# Side-chain changes in a nanobody against a DUF1801 protein

The target was a DUF1801 domain-containing protein from Deinococcus cavernae.

Target sequence: MLFTQEEVNQRIQTDYEKLLRILPFEIREALKPVINDSEEVKIRFGRPLKIKHHGKWHKYDLVIRQDHLTDFRSRIDHIRDDNRAGIDGTGHRISRIPSADGKGTDGFNIRIARLYLISD

Starting nanobody, numbered sequentially rather than by an antibody scheme: QVQLVETGGGLVQAGGSLRLSCAASGSTFSTYTMGWFRQAPGKEREFVATITRSGTGTYYADSVKGRFTISRDNGKNMVYLQMHSLKPEDTAIYYCAANRGLISDDPELFHYWGQGTQVTVSS

Here is the predicted structure of the unmutated complex.
Amino acid sequence: MLFTQEEVNQRIQTDYEKLLRILPFEIREALKPVINDSEEVKIRFGRPLKIKHHGKWHKYDLVIRQDHLTDFRSRIDHIRDDNRAGIDGTGHRISRIPSADGKGTDGFNIRIARLYLISD
Amino acid sequence: QVQLVETGGGLVQAGGSLRLSCAASGSTFSTYTMGWFRQAPGKEREFVATITRSGTGTYYADSVKGRFTISRDNGKNMVYLQMHSLKPEDTAIYYCAANRGLISDDPELFHYWGQGTQVTVSS
Repeated sequence: MLFTQEEVNQRIQTDYEKLLRILPFEIREALKPVINDSEEVKIRFGRPLKIKHHGKWHKYDLVIRQDHLTDFRSRIDHIRDDNRAGIDGTGHRISRIPSADGKGTDGFNIRIARLYLISD
Repeated sequence: QVQLVETGGGLVQAGGSLRLSCAASGSTFSTYTMGWFRQAPGKEREFVATITRSGTGTYYADSVKGRFTISRDNGKNMVYLQMHSLKPEDTAIYYCAANRGLISDDPELFHYWGQGTQVTVSS
């Protein structure tokens, strides 16, 4: 079945809300206005929060702390042996970034899925 | 959520000075990165300056560097653009803009905009 533009927009908005819900509050508020047009989010301990928008990386004046990583990890249900996780009912993908020594977590990458229109 | 109103525009002679103000209303002004953009007739909106949420980081377009100073007062919910050594090329509508913490010169990444104030620099 083909979807109308309004139905596609509703599904897209719901998917973004599911992603926002699992983000730590400070990061959620920063991303909320831009998430619909962002391709990727980079969260790395001790580095600025970054987003990819129209193929370019942009950074926030928010440096990622350990409590951000701990909070985000606690909201991810299952991380596979290949360091990948998803968000149920969405195409968004989360990759855990191991530390350089391979024994801990340095951060996360989030690939933001988009739903293409089929009928317009 | 944040509403922005620019004031301080006007007519000024080349070599003169002008100070633009932007009053922000709504919640949590200190959580916004602020910027100034300008648009001359028939041209694209152009980055002028941006300032981080705390005010400790400032960034300028090359065309205004050394002549313009952006500043903010988080206690008064104000952002300012102090302009010196004005040139006819600075003639434009100047817009105050805000985003949620991005350091950027890209107008697409600023989500809140004022209606603008006209600056005209005569020779």

All structures and outcomes described here were predicted by computation, and none was measured.

## Leu102Gln

Leu102, in the binder's CDR3 loop, rested against the target's Ile51, His58 and Tyr60. The calculation strongly disfavored glutamine relative to the starting design, which remained the incumbent. The mutant could not be placed reliably on the target, probably because a polar amide was a poor partner for these aliphatic and aromatic side chains.

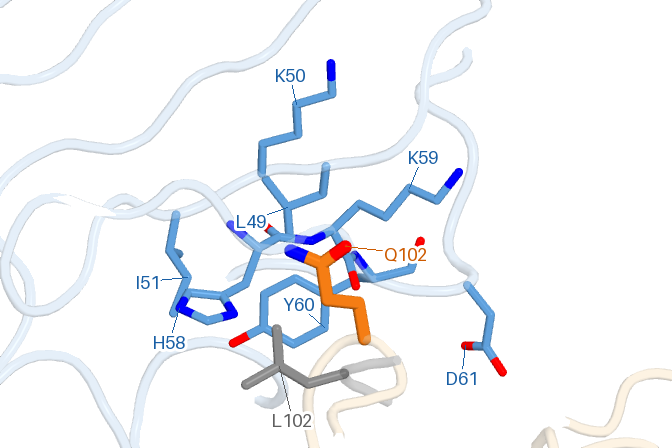
Leu102Gln overlaid on the incumbent's pose, with the old side chain gray, the new one orange and target residues, including Ile51, His58 and Tyr60, blue. The close-ups each come from a single predicted structure, whose polar contacts are dashed; the text goes by what most predictions agree on, which may be fewer bonds.

## Leu102Val

Valine offered a shorter hydrophobic side chain where Leu102 met the target's Ile51, His58 and Tyr60. This mutant was disfavored, and no dependable pose emerged. Hydrophobicity alone seemed insufficient: valine branches next to the backbone and may have lacked leucine's reach.

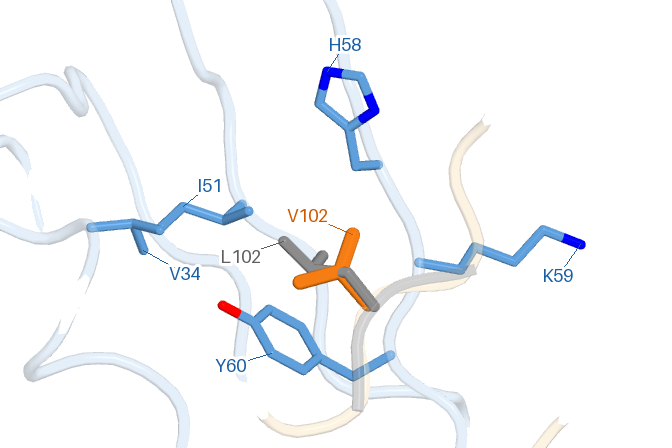
Leu102Val beside target residues including Ile51, His58 and Tyr60.

## Leu102Gly

Glycine removed altogether the side chain that touched the target's Ile51, His58 and Tyr60. The calculation weighed heavily against it and left the binder's placement uncertain. Together, the three substitutions suggested that this site needed both the size and the nonpolar character of leucine.

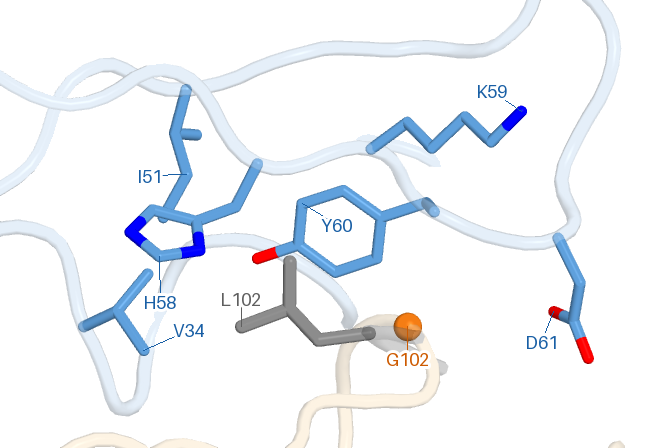
Leu102Gly overlaid on the incumbent's pose, near the target's Ile51, His58 and Tyr60.

## Ser104Val

Ser104 in CDR3, which only grazed the target's His58, was changed to valine. The mutant was strongly disfavored and had no convincing pose. Valine both removed a hydroxyl and added a branch, and this comparison alone could not separate the two effects.

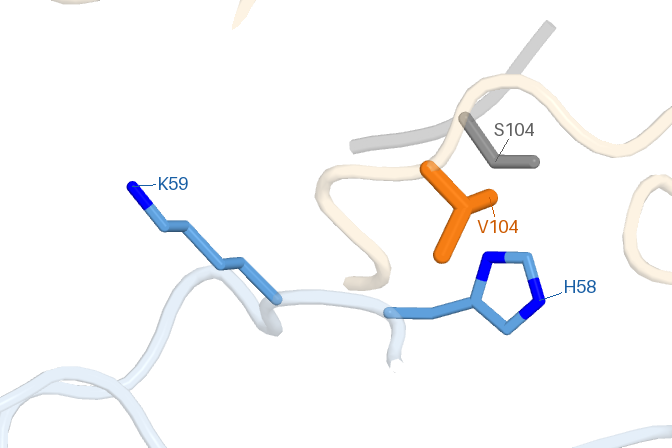
Ser104Val with the target's His58 and Lys59.

## Thr52Asn

Asparagine replaced Thr52, a CDR2 residue that lay against Asp61 in a target loop. The calculation disfavored the change and gave no trustworthy arrangement of the complex. Both residues are polar, so threonine's compact, branched shape may have been what suited the site.

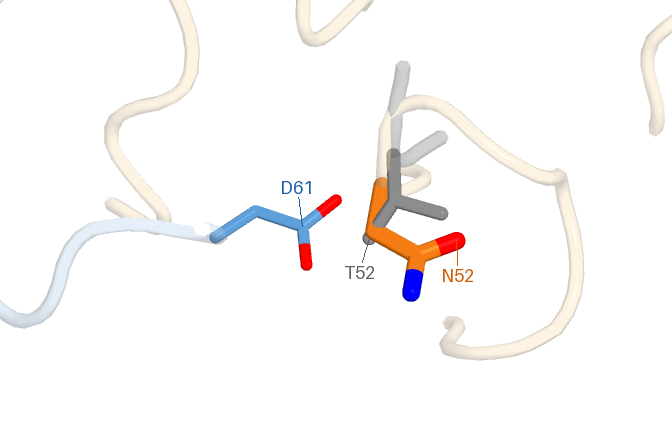
Thr52Asn beside the target's Asp61.

## Ile103Glu

Ile103 in CDR3 touched the target's Asp61 and shared a backbone-to-backbone hydrogen bond with its Lys59. Glutamate here was heavily disfavored, and the pose became uncertain. A carboxylate beside Asp61 would be expected to repel it, which could also have disturbed the backbone pairing.

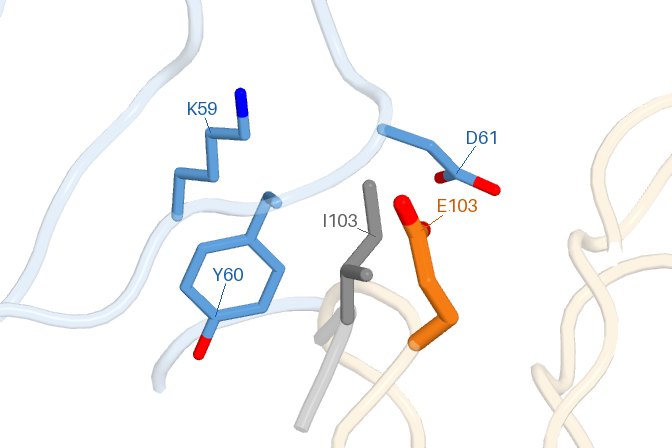
Ile103Glu overlaid on the incumbent's pose, with the target's Lys59, Tyr60 and Asp61.

## Leu109Asp

Leu109 in CDR3, which leaned on the target's strand residues His53 and His58, became aspartate. The calculation strongly disfavored this mutant and could not position it with confidence. A short, charged side chain probably covered the histidine rings poorly and would have been costly to withdraw from water.

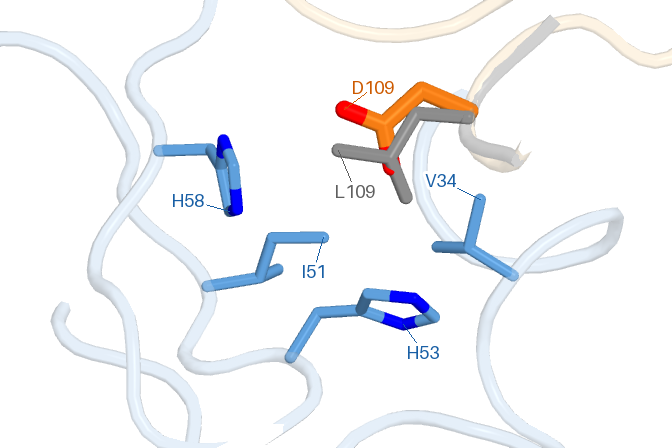
Leu109Asp overlaid on the incumbent's pose, with the target's Val34, Ile51, His53 and His58.

## His111Gln

His111, near the end of CDR3, contacted Pro33 and Val34 in a target loop. Glutamine was favored by the calculation, and this mutant replaced the starting design as the incumbent.

Gln111 retained only the Pro33 contact, while the binder's Leu109 now reached Val34. Elsewhere in CDR3, Ser104 gained a hydrogen bond to the target's His58 and Ile103 settled against its Lys59, although Arg100 lost touch with its Ala30. The benefit probably came from a reseating of the loop more than from glutamine's own contact.

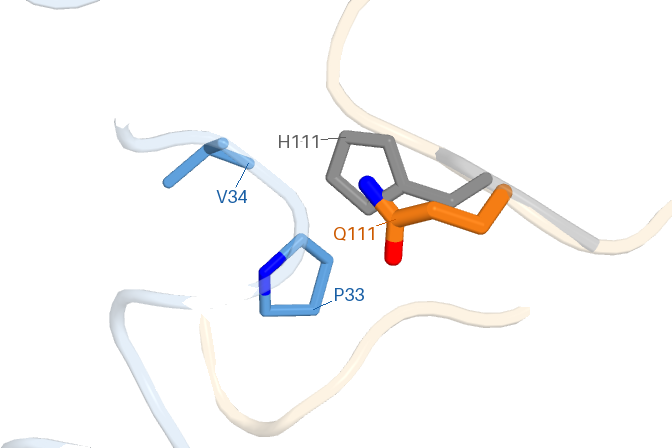
His111Gln with the target's Pro33 and Val34.

## Glu108Phe

In the new incumbent, Glu108 of CDR3 formed hydrogen bonds to the target's His53 and His54. Changing it to phenylalanine was disfavored. The ring found no lasting partner, and the binder's Ser104 lost its bond to the target's His58. The histidines near position 108 seemed to suit a hydrogen-bond acceptor better than nonpolar bulk.

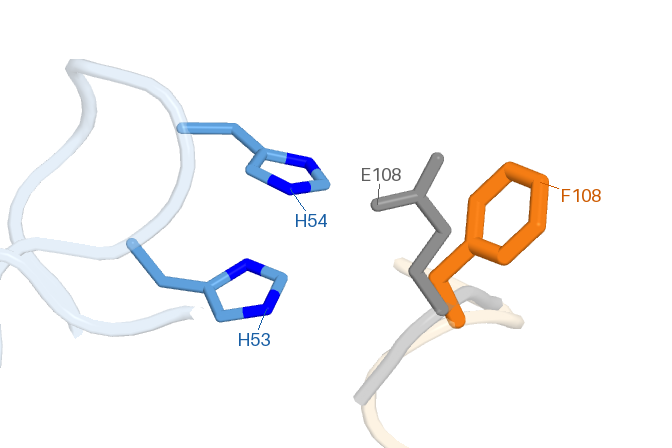
Glu108Phe with the target's His53 and His54.

## Leu109Val

The binder's Leu109, now touching the target's Val34, His53 and His58, was shortened to valine. The calculation disfavored this by a wide margin.

Val109 only brushed the two histidines. The binder's Glu108 lost its bond to His53, and its Ile103 and Gln111 parted from the target's Tyr60 and Pro33, respectively. A new salt bridge from binder Asp106 to target Lys56 evidently did not compensate. As with aspartate, a shorter side chain seemed unable to keep the loop seated.

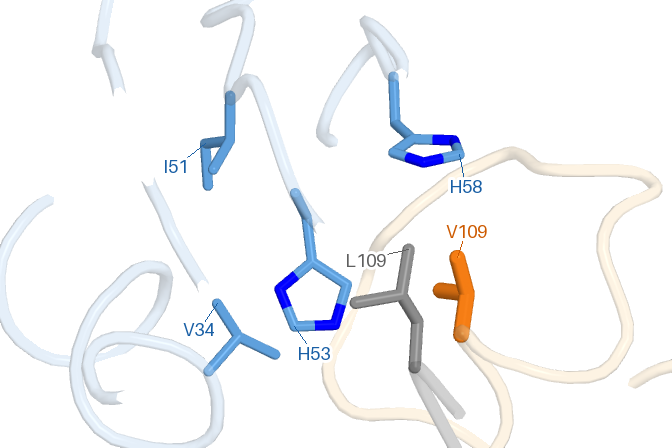
Leu109Val with the target's Val34, Ile51, His53 and His58.

## Thr58Ala

The binder's Thr58, in CDR2, had no persistent contact with the target. Alanine was neither favored nor disfavored and was not kept. It also made no stable contact, which probably explained the tolerance, although binder Ile103 no longer rested against target Lys59.

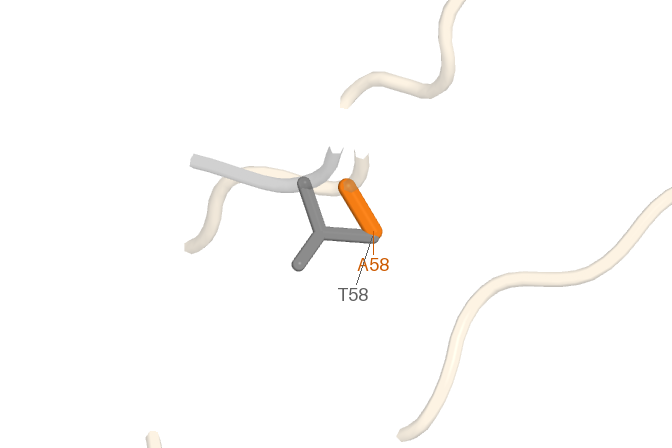
Thr58Ala, with no target residue near enough to be drawn.

## Phe110Trp

Phe110 in CDR3, which did not consistently touch the target, was enlarged to tryptophan. The calculation favored the change, and it joined Gln111 in the incumbent.

Trp110 likewise had no regular target partner. Binder Ile103 lost its contact with target Tyr60, and binder Glu108 its hydrogen bond to target His54, so the contacts did not explain the gain. The larger ring might have supported the loop from within the nanobody.

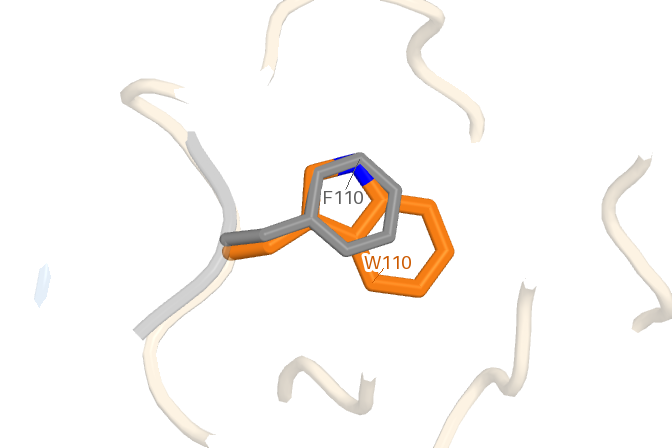
Phe110Trp, with no target residue close enough to appear.

## Gly101Val

Gly101 in CDR3 paired with the target's Asp61 through a hydrogen bond between their backbones. Valine at this position was disfavored by the calculation.

Val101 preserved that bond and added a contact with the target's Tyr60. However, binder Arg53 no longer pressed against Asp61, binder Leu102 left target Ile51, and binder Glu108 lost its bond to target His53. The added bulk probably shifted the binder, gaining a local contact at the expense of the wider fit.

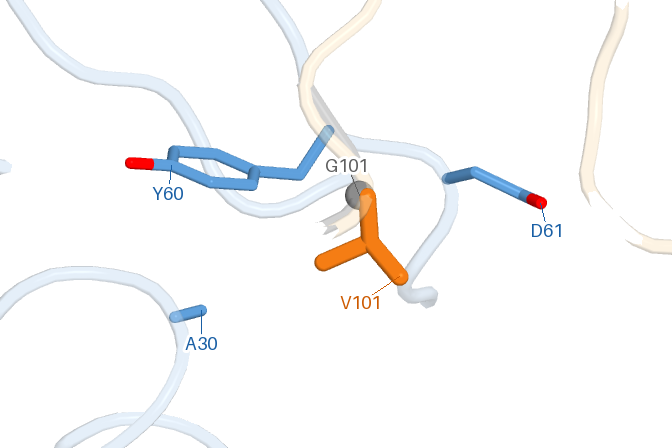
Gly101Val with the target's Ala30, Tyr60 and Asp61.

## Pro107Ser

Serine replaced Pro107, a CDR3 residue without a stable target contact. The calculation showed no clear preference, and proline stayed. Ser107 did not engage the target either, though binder Ile103 regained its contact with target Tyr60. The loop apparently did not depend on proline's rigidity.

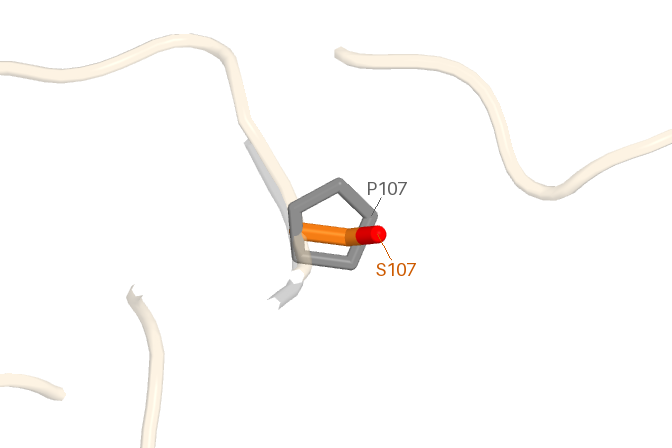
Pro107Ser, with no target residue within drawing range.

## Ser104Thr

The binder's Ser104, which by now both touched the target's His58 and formed a hydrogen bond to it, became threonine. This mutant was favored and became the incumbent, retaining Gln111 and Trp110.

Thr104 made the same contacts, so these alone did not explain the result. Its methyl group may have improved the fit or restrained the hydroxyl. Similarly shaped valine had been strongly disfavored, which suggested that the hydroxyl mattered, although valine was tested in the starting design.

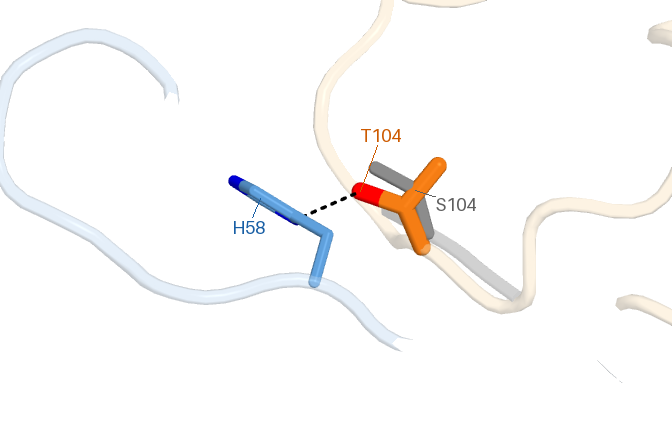
Ser104Thr beside the target's His58.

## Thr58Ala alongside Thr104, Trp110 and Gln111

The binder's Thr58, still without a lasting target contact, was again changed to alanine. The calculation rated the mutant about level with the incumbent, and threonine was retained. As before, Ala58 found no target partner and binder Ile103 ceased to rest against target Lys59, a contact that seemed dispensable.

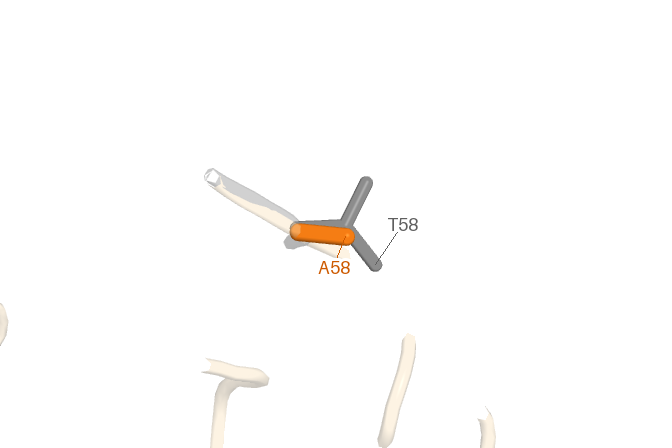
Thr58Ala, again with no target residue near enough to show.

## The final design

The best design combined Ser104Thr, Phe110Trp and His111Gln, all in CDR3. The calculation strongly favored it over the starting nanobody and predicted its interface with confidence.

Final sequence: QVQLVETGGGLVQAGGSLRLSCAASGSTFSTYTMGWFRQAPGKEREFVATITRSGTGTYYADSVKGRFTISRDNGKNMVYLQMHSLKPEDTAIYYCAANRGLITDDPELWQYWGQGTQVTVSS

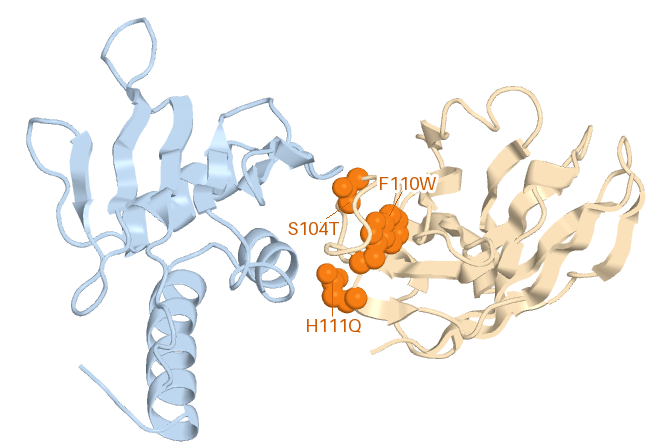
The whole final complex, with the target pale blue, the binder pale orange and the changed side chains Thr104, Trp110 and Gln111 as orange spheres.

## What the predictions favored against this target

The predictions favored a CDR3 whose Gly101 and Ile103 paired with the backbone of the target's Asp61 and Lys59. Two binder leucines appeared to anchor it: Leu102 against the target's Ile51, His58 and Tyr60, and Leu109 against its Val34, His53 and His58. From CDR2, Thr52 touched the target's Asp61 and Arg53 formed a salt bridge with it, though Arg53 was never varied.

Around this core, the preferred binder had threonine at 104 and glutamate at 108, hydrogen-bonded to the target's His58 and His53, respectively, and glutamine at 111 beside its Pro33. Tryptophan was favored at 110 despite lacking a stable target contact, while binder positions 58 and 107 tolerated the changes tried.

The predictions argued against shortening either leucine or making it polar, and against valine at 101 or 104, asparagine at 52, phenylalanine at 108, and a negative charge at 103 beside the target's Asp61.